A cysteine on one of the target's helices marked the center of the binding site, with a patch of alanines beside it, arginines around the rim and a serine- and glycine-containing loop nearby. The target was the UPF0102 protein CJ255_10935 from Chloroflexota, possibly a single domain of it, and the binder was an 82-residue minibinder that faced the site with four strands. All complexes were modeled, so every structure and binding outcome here is a prediction, not a measurement.

Target sequence: MSGANTPLARRNLGLCGEAAAAAHLRRAGWHIIARNWRCSVGEIDLIAQRGGLLAFVEVRTRRAGMLQGPSPEESITPTKARRLVTLAYSYLEAAAIPPDSLWRIDLIAVELDYSGRVVRLTQIEHAVEGET

Starting binder: MAFPFLEDFTVTAFLADERENHRVYYLIFENPNQTILVAAKLDENGDITVELGFDDGELTPEQQAEIAEFVKEKARELAAAQ

Predicted starting complex, target first:
């Protein structure tokens, strides 16, 4: 397998989508606290803060084109959602964030053309909500 | 030549696409306040075309020219390492 469909090519496309998402968040008034924050159980793509609200952001990226299927935001499974919640709590503990702090998990879906232009960007707020 | 606008950016560069007659490299420029993505298309004659993938409206013409020059140098380096 060569070119755009290798595991490396998919990771590199993800880096482009994360960059586009970060730019979008900054324009919306968010401060980027961390990128690609890692712990023993995984990685959070973006962590951002706006006022008293902390957002853990999952970024999904694909190439724009006529052969693409459903929107990237349709890809969050229950298993992935549980992982994102676990990662969020891991960050809150590691950074000693007060337990009554406001936080949420968002999804940013990015479609890029082959020139790296953002054809579409959708932010889904509260993309993962635990049953309470 | 120095690249003074780019001095406080981290740069990530990689091969994004490869065809029989050209290659496309992406370069991501990042600092705490700004993120820029640029594509460099290298053809089989060694000519490089630079295209801004996204900009957030903060780049002056001088900054764009600096980015283009840096991108061409970096794309040639990446191609030579292949």
């Amino acid at each position: 397998m060569s070119g755009a469909n290798t595991p490396l090519a998919r990771r590199n496309l993800g880096l482009c989508g994360e960059a586009a998402a970060a730019a979008h968040l900054r324009r919306a008034g968010w401060h980027i606290i961390a990128r690609n924050w890692r712990c023993s159980v995984g990685e959070i793509d973006l962590i951002a803060q706006r006022g008293g609200l902390l957002a853990f952001v999952e970024v999904r990226t694909r190439r724009a084109g006529m052969l693409q299927g459903p929107s990237p935001e349709e890809s969050i499974t229950p298993t992935k959602a549980r992982r994102l919640v676990t990662l969020a709590y891991s960050y809150l503990e590691a950074a000693a964030i007060p337990p009554d702090s406001l936080w949420r998990i968002d999804l940013i879906a990015v479609e890029l053309d082959y020139s790296g232009r953002v054809v579409r960007l959708t932010q889904i707020e509260h993309a993962v909500e635990g049953e309470t | 030549m120095a690249f003074p606008f780019l001095e406080d950016f981290t740069v990530t560069a990689f091969l994004a696409d490869e065809r029989e007659n050209h290659r496309v490299y992406y370069l991501i420029f990042e600092n705490p306040n700004q993120t820029i993505l640029v594509a460099a298309k290298l053809d089989e004659n060694g000519d490089i075309t630079v295209e801004l993938g996204f900009d957030d409206g903060e780049l002056t013409p001088e900054q764009q020219a600096e980015i283009a020059e840096f991108v061409k140098e970096k794309a040639r380096e990446l191609a030579a390492a292949q």

Every substitution was made in the binder, and each variant was compared with the parent sequence, meaning the best design up to that point.

## Variant 1: Pro32

Proline 32, in a loop, was changed to aspartate. Its backbone had formed a hydrogen bond with target Arg26. The substitution was predicted to be tolerated, but brought no gain and was not kept. Asp32 only grazed Arg26, so placing an acid near that arginine was not enough to produce a salt bridge.

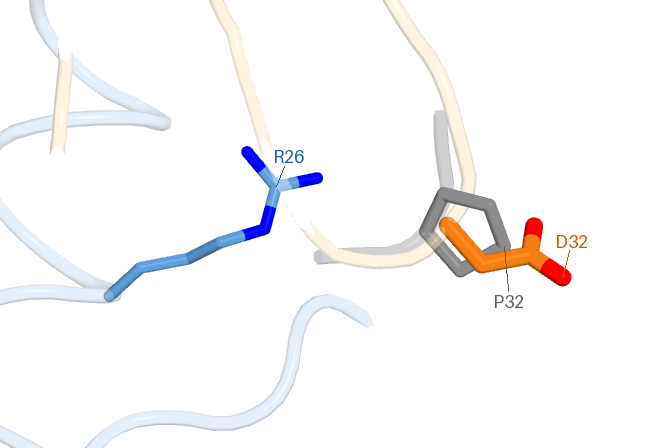
Binder proline 32 to aspartate beside target Arg26, with the old side chain gray, the new one orange and the target blue. Here and below, any dashes link polar atoms that lie close in one sampled model; the text goes by what most predictions agree on, which may be fewer bonds.

## Variant 2: Asn31, Asn33 and Leu37

This variant combined asparagine 31 to tryptophan, asparagine 33 to aspartate and leucine 37 to arginine. The Asn31 backbone had hydrogen-bonded to target Arg26, which Asn33 brushed, while Leu37 in strand 3 lay against target Cys16 and Gly116. The predicted effect was strongly negative, and the parent stayed. No reliable complex emerged. A charge in the largely nonpolar surroundings of position 37 was a plausible cause, although the substitutions were not tested separately.

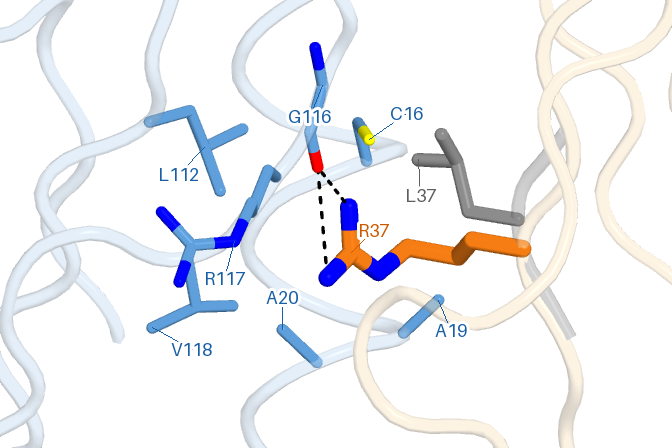
Leucine 37 to arginine among target Cys16, Ala19, Ala20, Gly116 and Val118.

## Variant 3: Gly53

Glycine 53 to leucine added a side chain to strand 4, where the glycine had skimmed the target loop from Ser115 to Val118. The variant came out far behind in the prediction and was dropped. It had no dependable binding pose, perhaps because this parent's fit against the loop left little room for leucine.

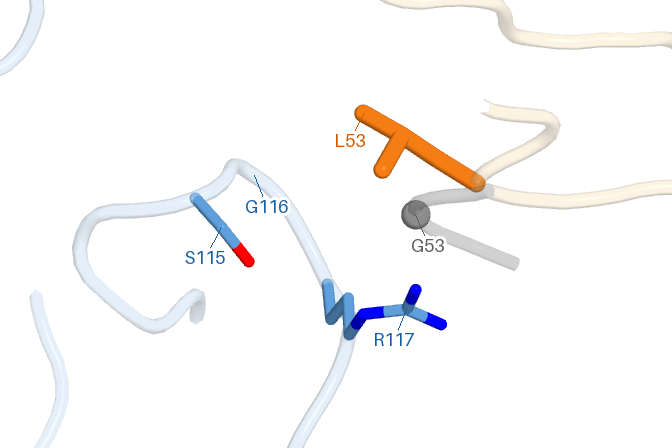
Glycine 53 to leucine next to target Ser115, Gly116 and Arg117.

## Variant 4: Ala39

Alanine 39 in strand 3 had rested on target Ser115. Changing it to histidine was predicted to be damaging, and alanine was retained. His39 still touched Ser115 and added a hydrogen bond to its backbone, while binder Tyr26 stopped packing against target Arg63. The ring may have crowded this spot at a cost the new bond could not repay.

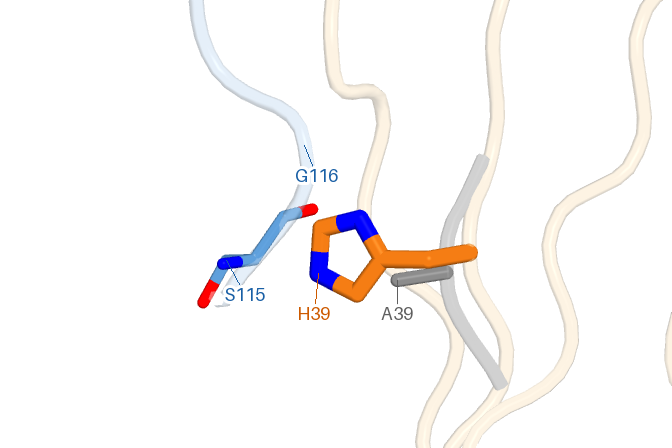
Alanine 39 to histidine near target Ser115 and Gly116.

## Variant 5: Glu30

Glutamate 30 to lysine reversed a charge in strand 2 that had formed a salt bridge with target Arg35. The predicted effect was negative, so glutamate stayed. Lys30 found no stable partner, and binder Tyr26 lost contacts with target Arg63 and Ser115. Replacing an attractive pair with two positive charges was the likely problem.

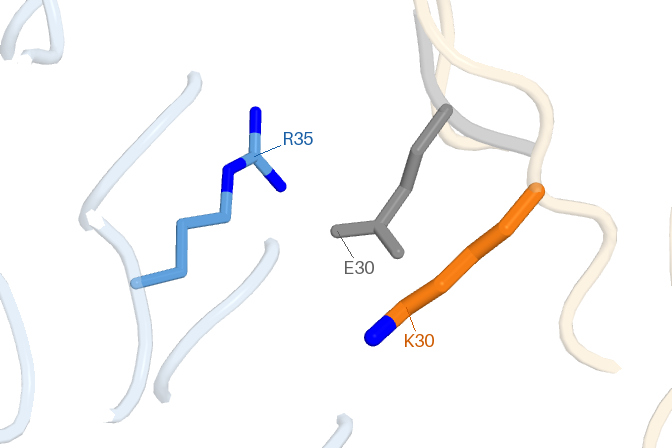
Glutamate 30 to lysine opposite target Arg35.

## Variant 6: Ala16 and Phe54

Alanine 16 to phenylalanine was paired with phenylalanine 54 to methionine. Ala16 in strand 1 had hardly reached target Arg63, whereas Phe54 in strand 4 covered target Ala19, Ala20, Ala23 and Val118. The pair came out behind in the prediction and was discarded.

Phe16 packed broadly, including against target Leu13, Cys16 and Leu112, and Met54 traded target Ala19 for Leu121. Around target Arg63, binder Tyr26 lost its hold and binder Asp17 gained a salt bridge, but binder Arg19 brought a like charge close. That rearrangement may have outweighed the added packing.

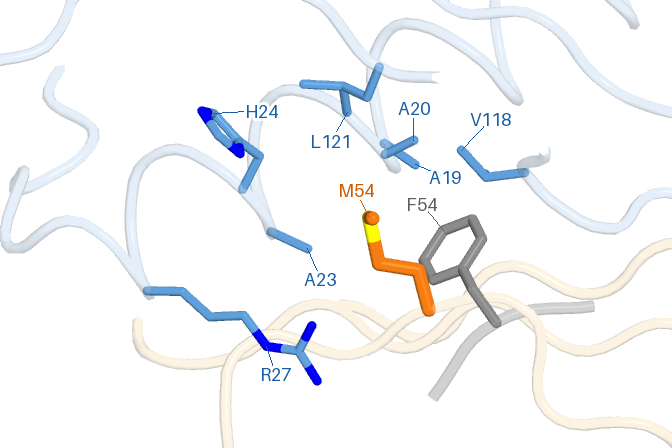
Phenylalanine 54 to methionine near target Ala19, Ala20, Ala23, Val118 and Leu121.

## Variant 7: Leu52

Leucine 52 to methionine altered a strand 4 residue with only marginal contact to target Arg117. The prediction was essentially unchanged, as was the parent. Met52 was equally peripheral, which probably explained why one nonpolar side chain served as well as the other.

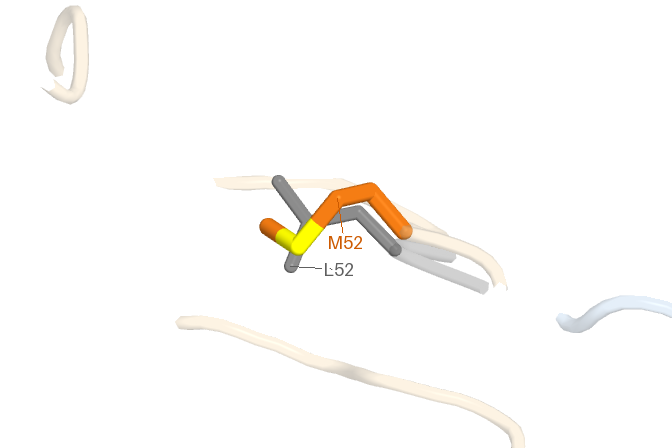
Leucine 52 to methionine, with no target residue close enough to be drawn.

## Variant 8: Leu15

Binder leucine 15 in strand 1, which just reached target Asn12, was shortened to alanine. This was predicted to be tolerated, without earning a place in the parent. Ala15 also grazed Asn12. Binder Ile28 gained packing on target Ala19, while binder Tyr26 and Pro32 lost hydrogen bonds to target Gly116 and Arg26, respectively. The leucine side chain seemed to contribute little.

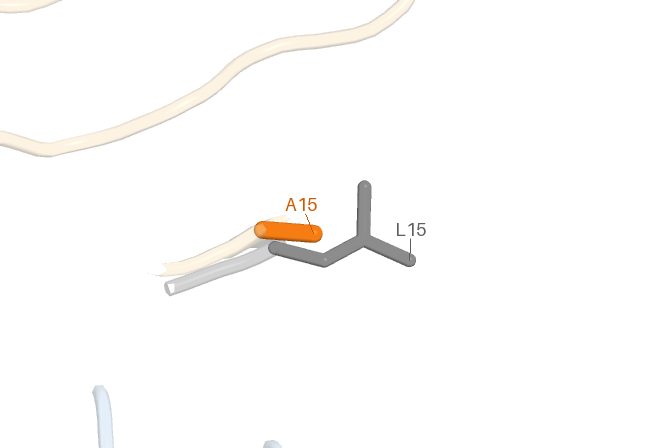
Binder leucine 15 to alanine, with no target residue within drawing distance.

## Variant 9: Phe54

Phenylalanine 54 to histidine changed the ring that lay over target Ala19, Ala20, Ala23 and Val118. It was predicted to be severely damaging and was rejected. The binder could no longer be placed with confidence. Histidine's polar nitrogens need hydrogen-bond partners, which alanine and valine side chains cannot supply, so this patch probably called for a nonpolar residue.

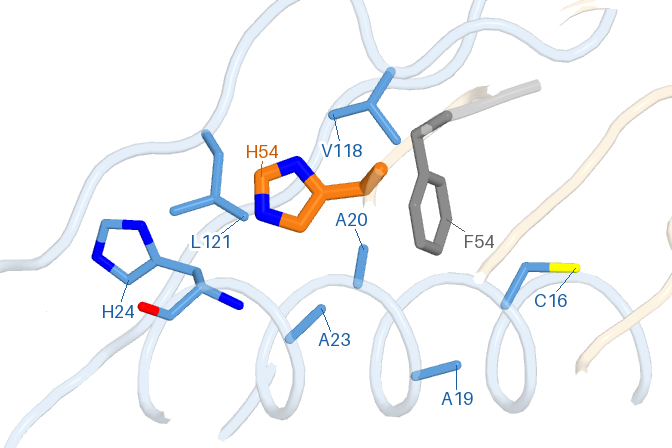
Phenylalanine 54 to histidine over target Ala19, Ala20, Ala23 and Val118.

## Variant 10: Val24 and Ile28

Valine 24 to serine and isoleucine 28 to valine both trimmed strand 2. Val24 had brushed target Tyr114, and Ile28 had sat against target Leu15 and Cys16. The variant came out behind in the prediction, leaving the parent in place. Ser24 made no lasting contact and Val28 shifted to target Ala19. Binder Phe14 picked up target Leu15, but binder Tyr26 loosened from the target loop and Arg63. Reduced nonpolar bulk at either position could have been responsible.

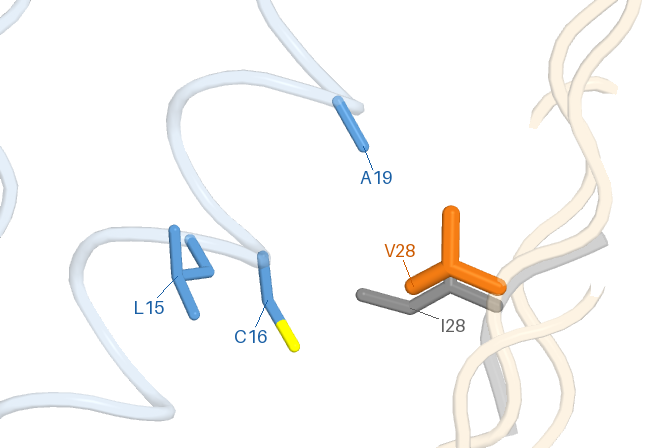
Isoleucine 28 to valine near target Leu15, Cys16 and Ala19.

## Variant 11: Phe14

Phenylalanine 14 in strand 1, which packed against target Asn12 and Cys16, was changed to arginine. The predicted effect was negative, and the substitution was not carried forward. Arg14 kept Asn12 but left Cys16, and binder Tyr26 again shed contacts. Small gains by binder Leu15 and Ile28 did not compensate. A flexible, charged chain was probably a poorer cover for the cysteine than an aromatic ring.

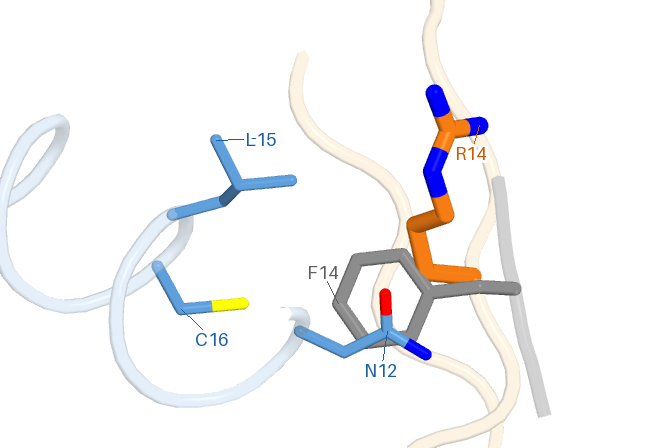
Phenylalanine 14 to arginine beside target Asn12, Leu15 and Cys16.

## Variant 12: Tyr26, Leu37 and Asp55

Tyrosine 26 to asparagine, leucine 37 to isoleucine and aspartate 55 to alanine were made together. Tyr26 in strand 2 had packed widely, including on target Cys16, and hydrogen-bonded to target Arg63 and the backbone of Asp113, Tyr114 and Gly116. Leu37 had touched target Cys16 and Gly116, and Asp55 had no steady partner. The combination was predicted to be advantageous and became the parent sequence.

Asn26 stayed on Cys16 and hydrogen-bonded to the backbone of target Ser115. Ile37 kept the leucine's contacts, Ala55 remained off the interface, and binder Phe54 lost target Ala19 and Ala20. The contacts did not explain the gain, and no substitution could be credited alone, but the tyrosine's extensive network was evidently dispensable.

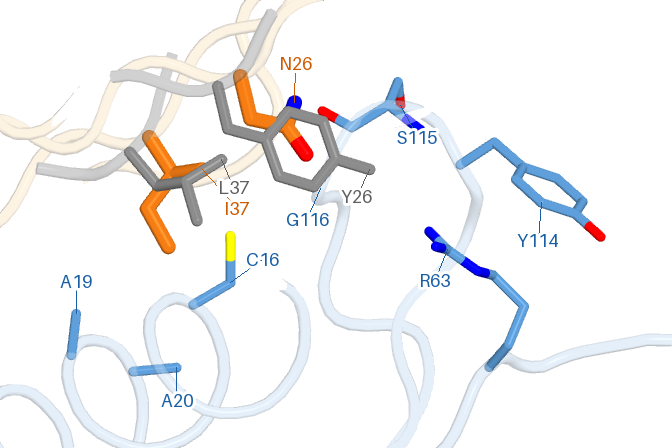
Tyrosine 26 to asparagine and leucine 37 to isoleucine near target Cys16, Ala19, Arg63, Ser115 and Gly116.

## Variant 13: Leu52 and Phe54

Leucine 52 to methionine and phenylalanine 54 to methionine were now combined. Leu52 had grazed target Arg117, and Phe54 had rested on target Ala23 and Val118. The pair came out level in the prediction and was not adopted. Met52 stayed peripheral, and Met54 lay on target Ala20 and Ala23. A hydrogen bond to target Ser115 was lost by binder Asn26 and gained by binder Glu51. Position 54 apparently accepted a nonpolar side chain without a ring.

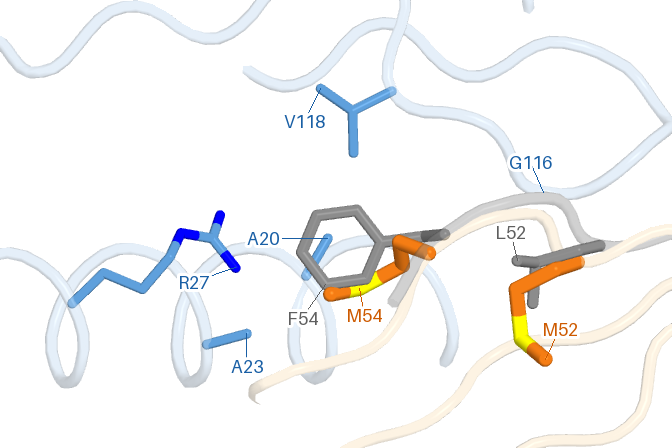
Phenylalanine 54 to methionine and leucine 52 to methionine, with target Ala20, Ala23, Arg27, Gly116 and Val118.

## Variant 14: Gly53

Glycine 53 to leucine was tried in the current parent, where the glycine still only skimmed target Ser115 to Val118. It came out ahead in the prediction and was carried forward. Leu53 packed against target Gly116 and Arg117 and formed a backbone-to-backbone hydrogen bond with target Val118. Binder Phe54 regained target Ala20, although binder Asn26 and Ala39 lost contacts with target Ser115.

The same substitution had been strongly unfavorable in variant 3. The intervening changes at positions 26, 37 and 55 had presumably made room for it or altered how the sheet met the loop.

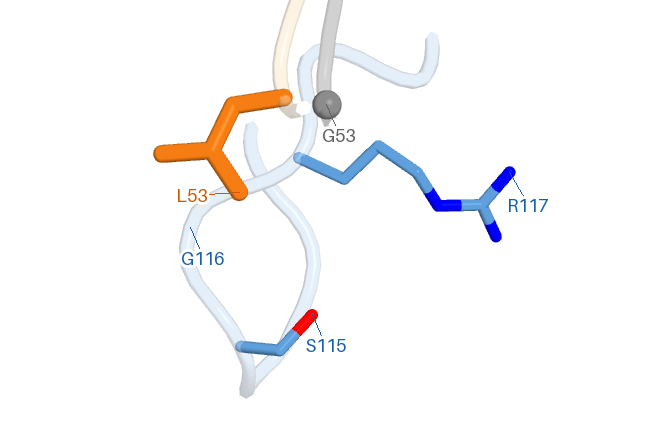
Glycine 53 to leucine alongside target Ser115, Gly116 and Arg117.

## Variant 15: Asp17, Glu51 and Leu53

This variant carried aspartate 17 to glutamate, glutamate 51 to alanine and leucine 53 to phenylalanine. Asp17 in strand 1 had no stable contact. In strand 4, Glu51 had hydrogen-bonded to target Ser115, and Leu53 had lain along target Gly116 to Val118. The set was predicted to be highly damaging, and none of it was kept. Modeling gave no trustworthy pose. Losing the glutamate's polar contact or pressing a rigid ring against the loop could each have contributed.

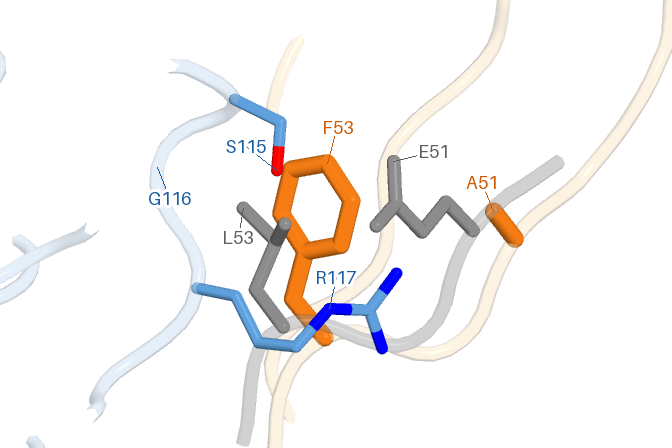
Leucine 53 to phenylalanine and glutamate 51 to alanine near target Ser115, Gly116 and Arg117.

## Variant 16: Val24 and Phe54

Valine 24 to isoleucine accompanied phenylalanine 54 to valine. Val24 had lacked a steady contact, while Phe54 covered target Ala20, Ala23 and Val118. The predicted effect was positive, and both entered the parent sequence.

Ile24 reached target Ser115, whereas Val54 made only light contact with the alanine patch. Binder Asn26 recovered its hydrogen bond to Ser115, binder Asp17 packed on target Tyr114, and binder Ile37 moved from target Cys16 to Ala19. A longer side chain at 24 and a smaller one at 54 may have let the sheet settle against the loop, though their effects were not separated.

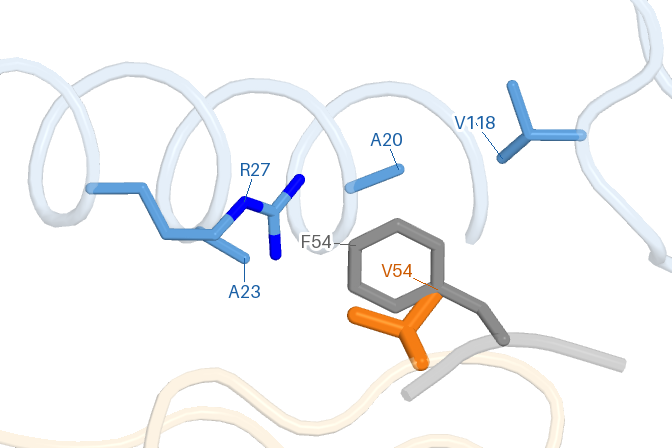
Phenylalanine 54 to valine near target Ala20, Ala23, Arg27 and Val118.

## Variant 17: Phe14, Ala39 and Asp56

Phenylalanine 14 to arginine, alanine 39 to glutamate and aspartate 56 to glycine were introduced together. Phe14 had packed on target Asn12 and Cys16, and Ala39 had brushed target Ser115. Asp56 in strand 4 had rested on target Ala23 and formed a salt bridge with target Arg26. The variant fell far behind in the prediction and was set aside. No convincing complex was obtained. Arg14 had already been unfavorable alone, and enlarging position 39 and removing the salt bridge may have added to the cost.

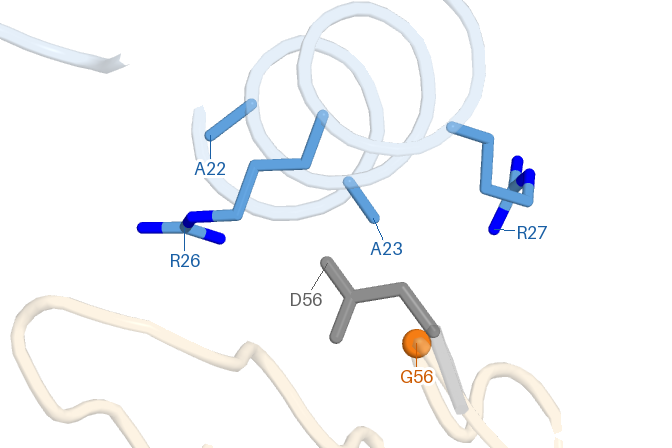
Aspartate 56 to glycine, with the variant laid onto the parent's pose beside target Ala22, Ala23, Arg26 and Arg27.

## The resulting design

Variant 16 was the best overall, with a confidently modeled interface and a prediction far ahead of the starting binder. It carried valine 24 to isoleucine, tyrosine 26 to asparagine, leucine 37 to isoleucine, glycine 53 to leucine, phenylalanine 54 to valine and aspartate 55 to alanine.

Final binder: MAFPFLEDFTVTAFLADERENHRIYNLIFENPNQTIIVAAKLDENGDITVELLVADGELTPEQQAEIAEFVKEKARELAAAQ

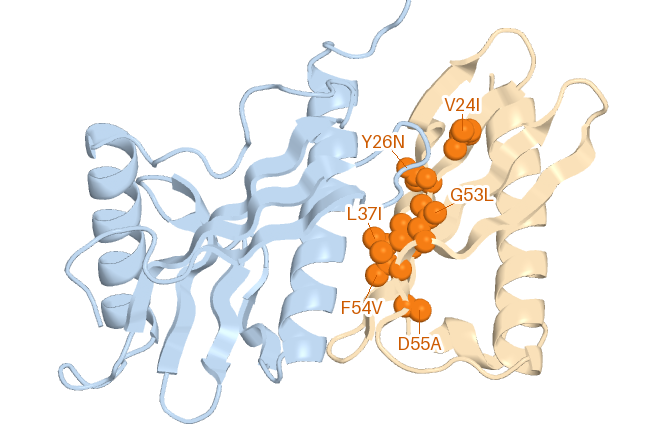
The whole final complex, with the target pale blue, the binder pale orange and side chains that differ from the start as orange spheres.

## What the target favored

Along the target helix, the predictions favored nonpolar cover: binder Phe14 and Ile28 over target Cys16, and binder Ile37 over target Ala19 and Ala20, with binder Thr35 beside it hydrogen-bonding to target Arg26. Position 54 accepted phenylalanine, methionine or valine in suitable backgrounds, so nonpolar character seemed to matter more than size.

Against the target loop, the favored design placed aliphatic side chains at 24 and 53, a compact hydrogen-bonding asparagine at 26 and a small alanine at 39. Leucine at 53 helped only once other positions had changed. At the rim, binder Glu30, Glu51 and Asp56 paired with target Arg35, Arg117 and Arg26, respectively, although only Glu30 was tested alone.

The predictions argued against lysine at 30, arginine at 14, and histidine at 39 or 54. With less certainty, because they came in combinations, they also disfavored arginine at 37, phenylalanine at 16 or 53, smaller residues at 24 and 28, and removal of the acids at 51 and 56. Overall, they favored a close nonpolar fit edged with acidic residues over simply adding contacts.